The target is a helix-turn-helix transcriptional regulator from Clostridioides difficile, possibly just one domain of it. The binder, a nanobody, meets it where helices and neighboring loops present a mix of hydrophobic and polar side chains.

Target sequence: NGYKRQHVLYAWRNNMEYKKQLFVDIGKRLKICRNELNLTQEEFAEILGISLTYYGQIERGMNGPSLEKILLLYLKLNIDPTYLITGKVFYNLDVDVLLENCQSDKKHAFEQLIKNAINLLK

Starting nanobody, numbered sequentially rather than by an antibody scheme: QVQLVESGGGLVRTGGSLRLSCAASGSVSGSSAMKWYRQAPGLQREWIATIVGRDIIKYASSVEGRFTGSRENEETVYLYLNNLEPEDTAVYYCEVRIIGFLISYWGQGTQVTVSS

Co-folded model of the target and the binder:
């Protein structure tokens, strides 16, 4: 019984620590996103319809954003929910589009970088 | 896939004005964040403005007071360039980025040339 009780407490503590880390990681990614957009915490809070204090708690990882707030971040600010929640970055590259946008005097160098990257995968 | 098309550039005298537009098409629409940049010959690309939804517009200090951004609709934003000087000569670009994706989407740019 004490044996089983300790096992349950260990599992509960691990779950709480995972949740805390999840909120910390989301908060860090929100700060990165906000800086990339050149917006203040006050402006992010306004977009989300929440107080500055509450937004500050989210960025520090003390709270997590609700599903509705995650949706607003995507719809209003182009913040991908999978990136926000998990940190996963999508590398959905279209090389033809990239070359189309490349300055003509840099195209050869860009093509060599792509070729070298492909060779690293061999 | 997102396509961006800038327009409204041209040749204008010092002190003149232009209206640039950026139209987004493809799978991105709505109240997306859109940014304006410019690149003069031999210089690095310079951020000018960020337009978020209808109400939040931020400007670089180099253009504040002279340039005004606005949103026409879910797919189109404007940048009004006033009191233009030769130093404003550049190719003007708009950018949309979905944060969480490696690559931003850029338009082809529109040339602004300010003559003395």
């Amino acid at each position: 019984n004490g044996y089983k009780r300790q096992h349950v407490l260990y599992a509960w503590r691990n779950n709480m620590e995972y949740k805390k880390q999840l909120f910390v990681d989301i908060g860090k990614r929100l700060k990165i996103c906000r800086n990339e957009l050149n917006l203040t915490q006050e402006e992010f809070a306004e977009i989300l319809g929440i107080s500055l204090t509450y937004y500050g708690q989210i960025e520090r990882g003390m709270n997590g954003p609700s599903l509705e707030k995650i949706l607003l971040l995507y719809l209003k600010l182009n913040i991908d929910p999978t990136y926000l929640i998990t940190g996963k970055v999508f590398y959905n590259l279209d090389v033809d589009v990239l070359l189309e946008n490349c300055q003509s005097d840099k195209k050869h160098a860009f093509e060599q970088l792509i070729k070298n990257a492909i060779n690293l995968l061999k | 896939q997102v396509q961006l098309v800038e327009s409204g550039g041209g040749l204008v005298r010092t002190g003149g004005s232009l209206r640039l537009s950026c139209a987004a098409s493809g799978s991105v629409s709505g109240s997306s964040a859109m940014k304006w940049y410019r690149q003069a010959p031999g210089l690095q690309r310079e951020w000018i403005a960020t337009i978020v939804g209808r109400d939040i517009i931020k400007y670089a200090s180099s253009v504040e007071g002279r340039f005004t951004g606005s949103r026409e609709n879910e797919e189109t934003v404007y940048l009004y360039l006033n009191n233009l000087e030769p130093e404003d000569t550049a190719v003007y670009y708009c950018e949309v980025r979905i944060i969480g994706f490696l690559i931003s989407y850029w338009g082809q740019g529109t040339q602004v040339t300010v003559s003395s």

Every structure and outcome here is a computed prediction, and no binding was measured. Each trial mutates the best design so far, the incumbent, and is compared with it.

## Trial 1: position 52

What does V52→F do in CDR2, where the binder's valine rests against target L77? The variant is predicted to bind worse, and no reliable pose emerges. The aromatic ring may be too bulky here.

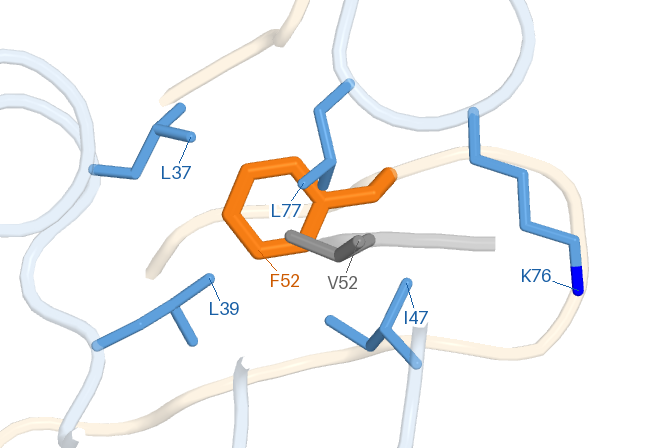
V52→F near target L37, L77 and I47, with the old side chain gray, the new one orange and target residues blue. These views use one predicted model apiece and draw its polar contacts as dashes; the discussion ignores those that don't recur across predictions.

## Trial 2: positions 31 and 100

Binder S31 grazes target L75 and K76, while G100 pairs its backbone with target F90. How does S31→E/G100→N fare? It scores below the incumbent, with an uncertain pose. Losing glycine's flexibility could matter, but the mutations cannot be separated.

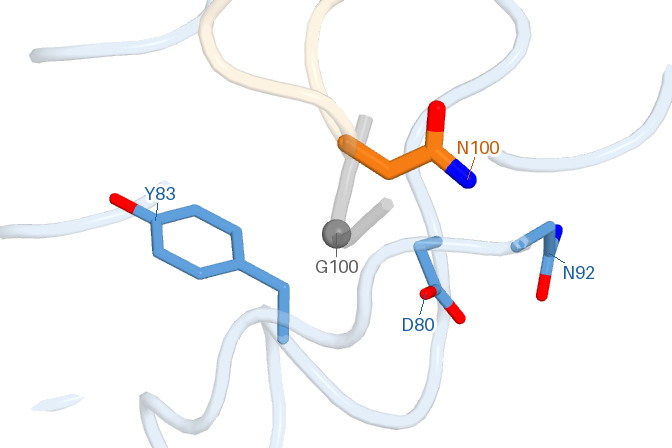
G100→N near target D80, Y83 and N92.

## Trial 3: position 56

What about I56→P, replacing a CDR2 side chain that lies against target E43 and I47? Predicted binding is worse, and the binder cannot be placed with confidence. Proline may distort the loop while offering less reach.

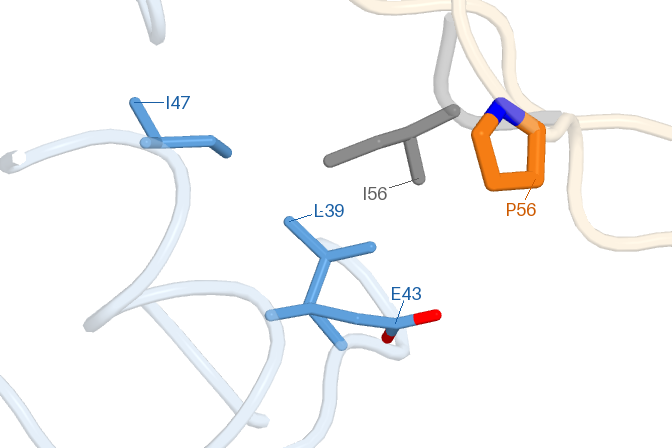
I56→P laid onto the earlier pose, with target L39, E43 and I47.

## Trial 4: position 32

In CDR1, binder S32 hydrogen-bonds to target N78. What follows from S32→Y? The variant is predicted to bind better and becomes the incumbent. Tyrosine lies against target K76, while binder R97 and I103 gain backbone hydrogen bonds to target N78 and N92, respectively. The ring probably suits lysine's long hydrocarbon stem.

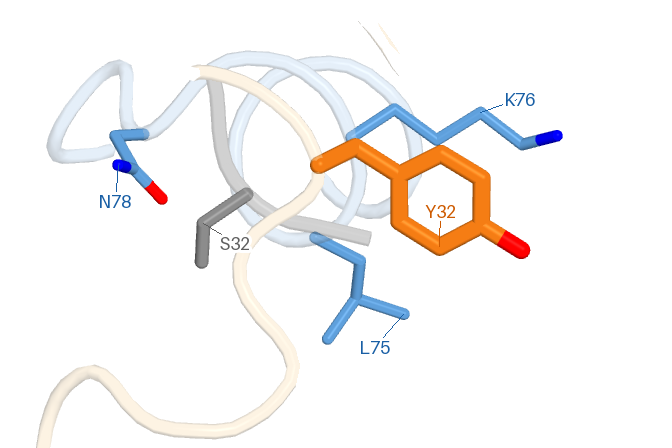
S32→Y beside target L75, K76 and N78.

## Trial 5: positions 99 and 100

Binder I99 nestles among target C33, E36, L37, I79 and Y83, with backbone bonds to N78 and D80. What happens with I99→N/G100→F, which also replaces the glycine paired with target F90? The variant scores below the incumbent. The pose shifts: F100 takes over much of isoleucine's patch, and N99 bonds to the backbone of target F90. Refilling the patch apparently does not make up for the lost backbone pairing.

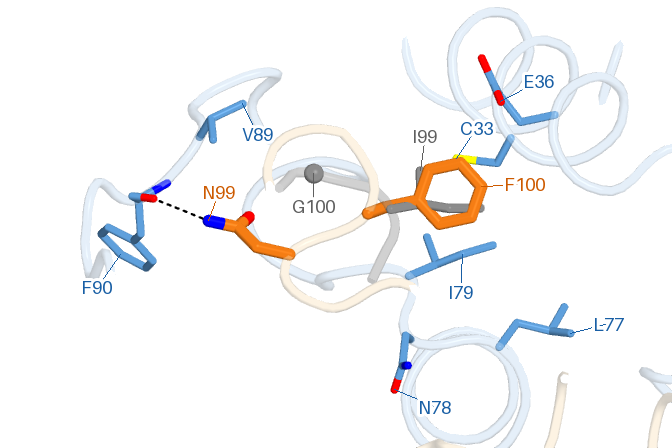
I99→N/G100→F with the old binder laid onto the new pose, near target C33, E36, I79 and F90.

## Trial 6: position 98

How does I98→R play out, given that this CDR3 isoleucine only brushes target N78 and D80? It is predicted to bind worse. Arginine forms a salt bridge with target D80, but binder I99 loses target E36 and Y83, and binder K35 stops packing against target L37. The charge pair seems to cost more in nearby packing than it returns.

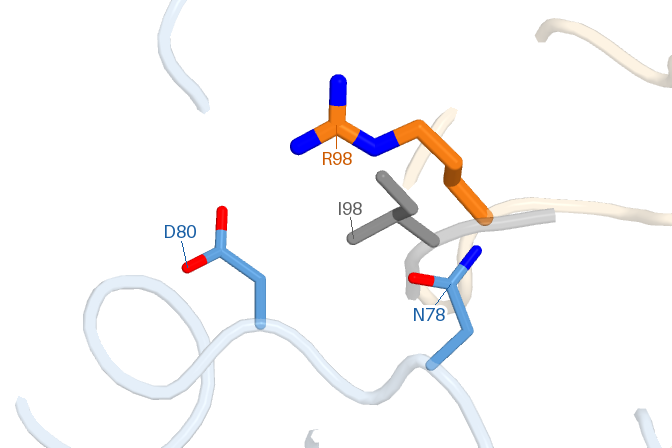
I98→R beside target N78 and D80.

## Trial 7: positions 100 and 105

Binder G100 bonds to the backbone of target F90, and Y105 skims target N92. What comes of G100→Q/Y105→Q? The pair scores below the incumbent. In a shifted pose, Q100 leans on target Y83 and V89, Q105 has no lasting contact, and binder Y32 leaves target K76. A side chain at 100 may displace the loop, though this is not isolated.

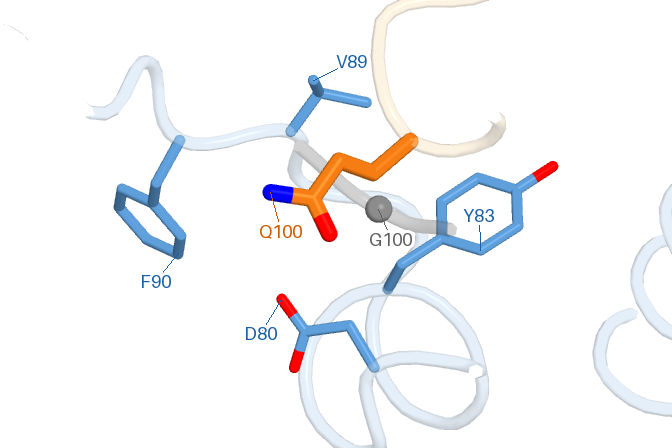
G100→Q near target D80, Y83, V89 and F90.

## Trial 8: positions 96 and 97

What is the effect of V96→G/R97→Y? Binder V96 hardly reaches target N78, whereas R97 bonds to it through the backbone and forms a salt bridge with target E36. The variant is predicted to bind far worse, with no dependable pose. Glycine might loosen the base of CDR3, or tyrosine might crowd the interface.

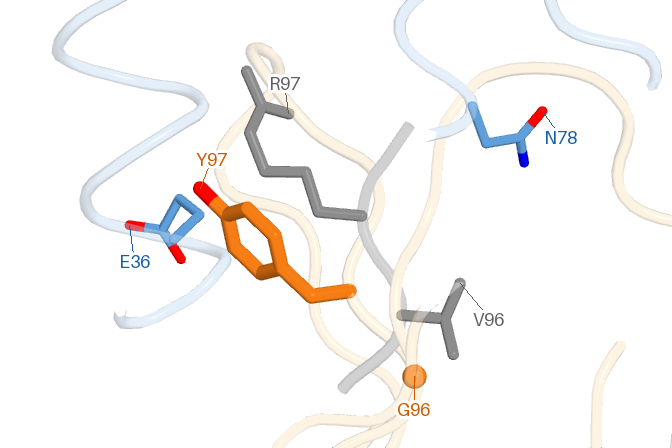
V96→G/R97→Y near target E36 and N78.

## Trial 9: positions 58 and 99

Binder K58 lies along target L39 and forms a salt bridge with E43, while I99 fills the patch around target C33 and L37. Where does K58→V/I99→S land? It scores below the incumbent. The pose moves, leaving V58 on target L39 and S99 just grazing target V89. Losing the charge pair, the hydrophobic anchor or both could explain it.

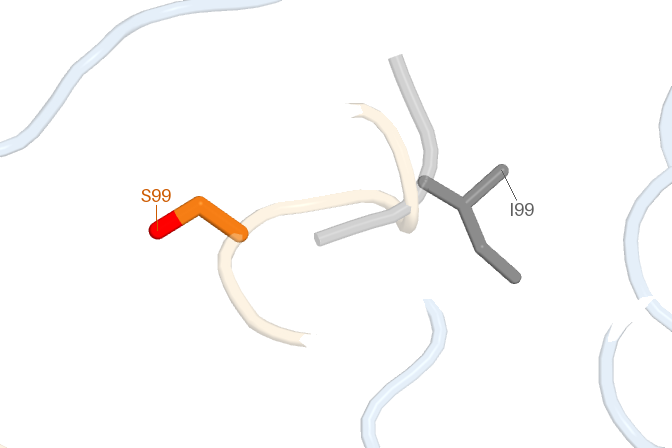
I99→S with the old binder laid onto the new pose, and no target residue close enough to draw.

## Trial 10: positions 50 and 56

What does T50→R/I56→T do, where binder T50 lightly meets target L37 and N38, and I56 rests on target E43 and I47? Predicted binding is worse. R50 bonds to the backbones of target L37 and N38, but T56 makes only faint contact, and binder K35, W47 and V52 lose packing. The long arginine may push its neighbors away, or threonine may be too small and polar.

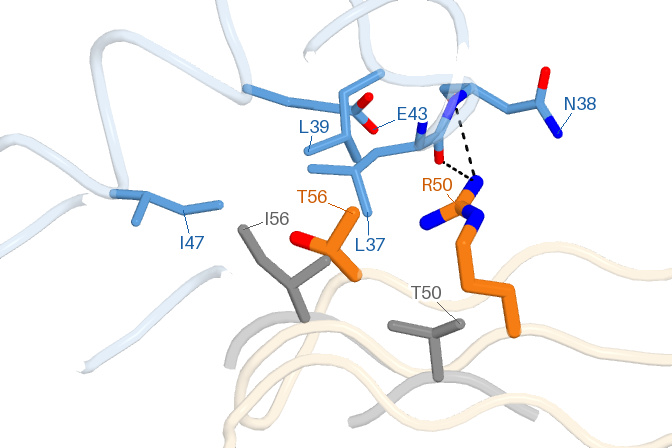
T50→R/I56→T near target L37, N38, L39, E43 and I47.

## Trial 11: position 31

Binder S31 is only just in contact with target N78. How does S31→G compare? It scores below the incumbent. Glycine skims target L75 and K76, and binder A33 gains a backbone bond to target K76, but Y32 loses its packing there. A more flexible CDR1 may settle differently, undoing the gains that came with tyrosine.

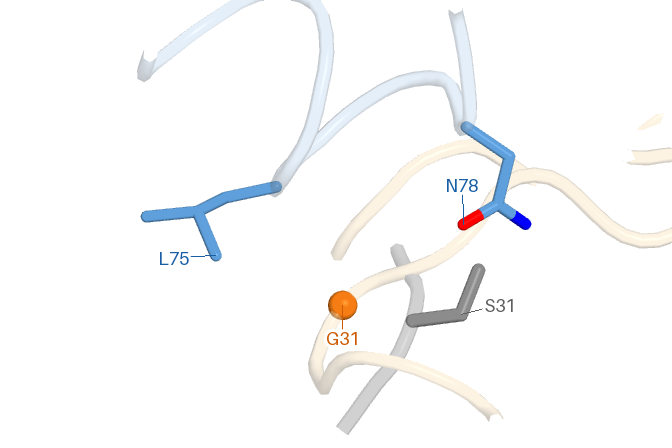
S31→G near target L75 and N78.

## Trial 12: position 101

What happens with F101→L, at a CDR3 ring that presses against target D80, F90 and N92? The variant is predicted to bind far worse, and its placement is uncertain. Leucine is also hydrophobic, so the ring's broad, flat face is probably what matters.

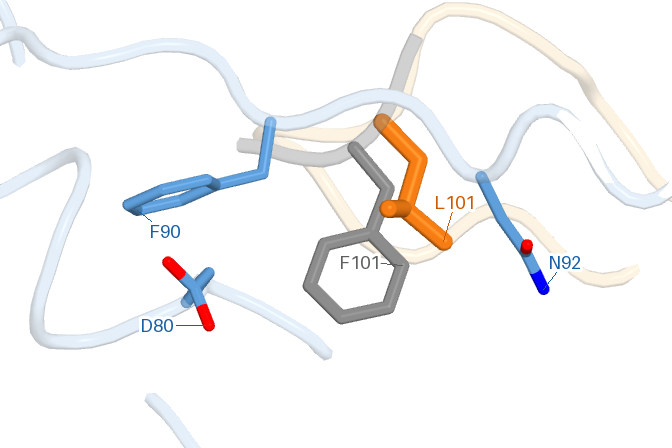
F101→L near target D80, F90 and N92.

## Trial 13: positions 98 and 102

Binder I98 brushes target N78 and D80, while L102 packs against target Y91 and makes backbone bonds to F90 and N92. What results from I98→R/L102→G? The pair scores above the incumbent and replaces it.

The pose shifts, with both new residues lightly touching target E36. Binder S31 and Y32 gain hydrogen bonds to target N78, and binder K35 to target N38, although Y32 leaves target K76. Since I98→R alone scores lower, glycine appears to make the difference, alone or with arginine, perhaps by letting CDR3 rearrange.

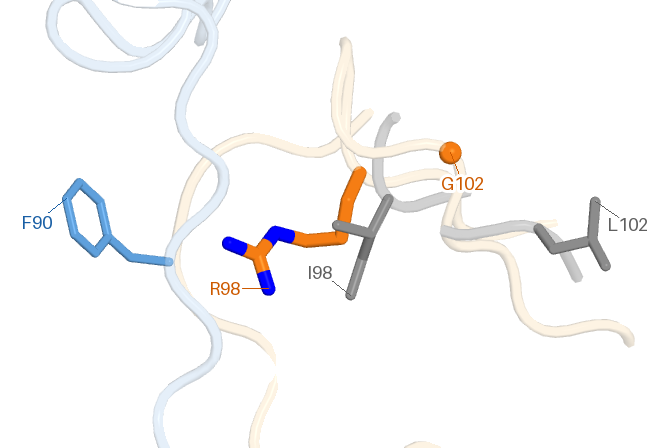
I98→R/L102→G with the old binder laid onto the new pose, near target F90.

## Trial 14: position 31

Binder S31 now hydrogen-bonds to the backbones of target N78 and D80. What does S31→G do in this setting? It scores about level with the incumbent, which stays. Glycine keeps only a faint contact with target N78, so serine's bonds seem to add little, perhaps because water can replace them.

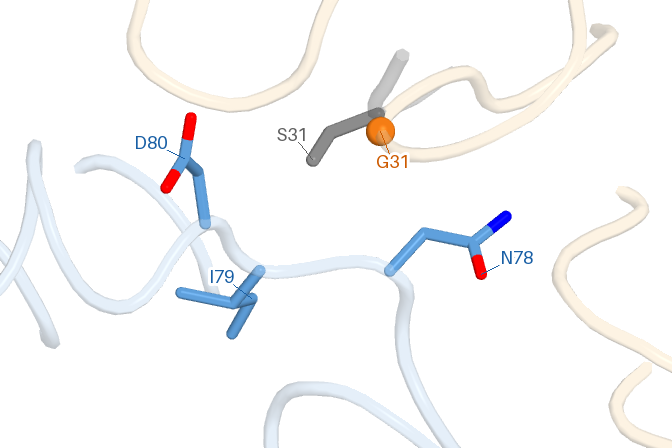
S31→G near target N78, I79 and D80.

## Trial 15: positions 101 and 102

How does F101→L/G102→T fare, with binder F101 lying on target D80, Y83 and V89, and G102 grazing target E36? It is predicted to bind worse. L101 retains only target V89, and T102 finds no steady partner. This fits the earlier sign that the ring matters, though threonine may also stiffen the loop.

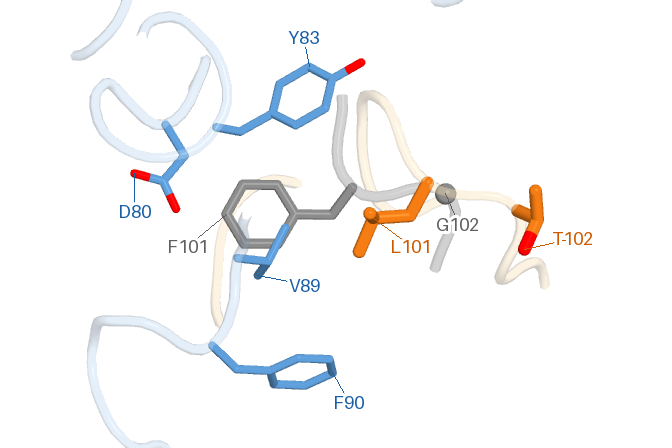
F101→L/G102→T near target D80, Y83, V89 and F90.

## Trial 16: positions 29 and 97

Binder S29 has no lasting target contact, while R97 packs against target E36 and forms a salt bridge with it. What comes of S29→G/R97→L? The variant scores above the incumbent and takes its place. G29 stays clear of the target, and L97 still packs against target E36. The salt bridge is evidently dispensable in this design, but the contacts do not explain the gain or show which mutation supplies it.

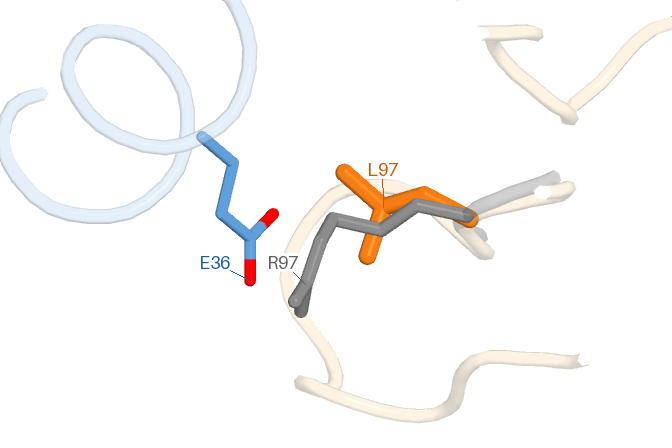
R97→L beside target E36.

## Trial 17: position 99

What about I99→M, where the binder's isoleucine sits against target C33, L37 and N78? Predicted binding is worse. Methionine trades target C33 for I79, and binder R98 loses a hydrogen bond to the backbone of target F90. The compact, branched isoleucine probably fits more snugly than a flexible chain.

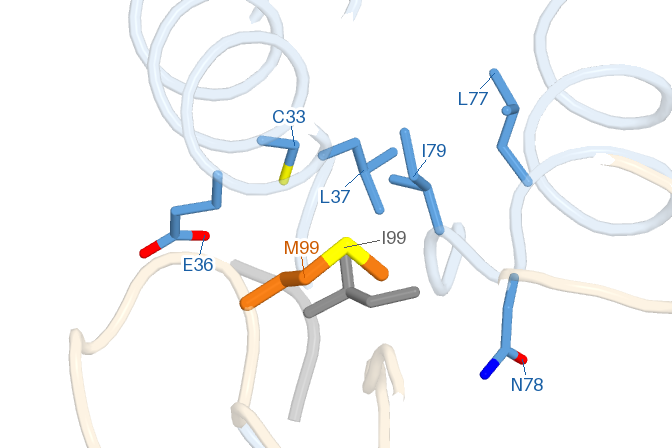
I99→M among target C33, E36, L37, L77, N78 and I79.

## The resulting design

The best design is that of trial 16, carrying S29→G/S32→Y/R97→L/I98→R/L102→G. It is predicted to bind far better than the start, with moderate confidence in the modelled interface.

Final sequence: QVQLVESGGGLVRTGGSLRLSCAASGSVGGSYAMKWYRQAPGLQREWIATIVGRDIIKYASSVEGRFTGSRENEETVYLYLNNLEPEDTAVYYCEVLRIGFGISYWGQGTQVTVSS

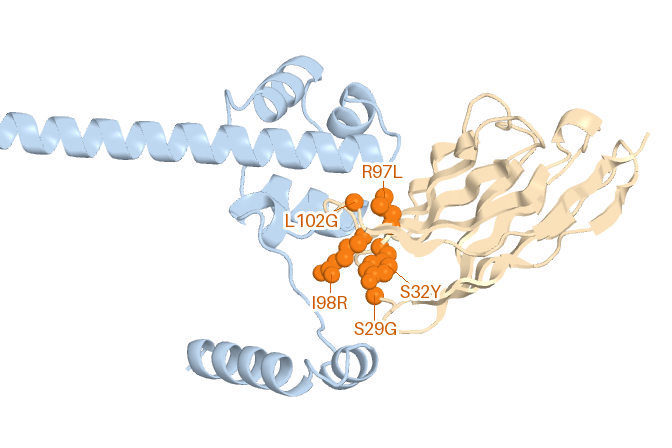
The final complex, with the target pale blue, the binder pale orange and side chains that differ from the start as orange spheres.

## What this target wants

The predictions favor hydrophobic side chains of particular shapes: isoleucine at binder 99 against target C33 and L37, phenylalanine at 101 against target Y83 and V89, and valine at 52 and isoleucine at 56 against target L77. Around these, binder K35, W47, T50 and K58 hydrogen-bond to target N38, and K58 pairs with target E43.

They also favor tyrosine at binder 32 and a flexible CDR3, with glycines at 100 and 102 whose backbones reach target E36. Leucine at 97 and arginine at 98 are supported only alongside their companion mutations.

Avoid an aromatic ring at binder 52, proline at 56, leucine at 101 and methionine at 99. Polar residues at 99 and side chains at 100 also score lower, though only tested in pairs. Be wary of adding a salt bridge or hydrogen bond at the expense of neighboring packing.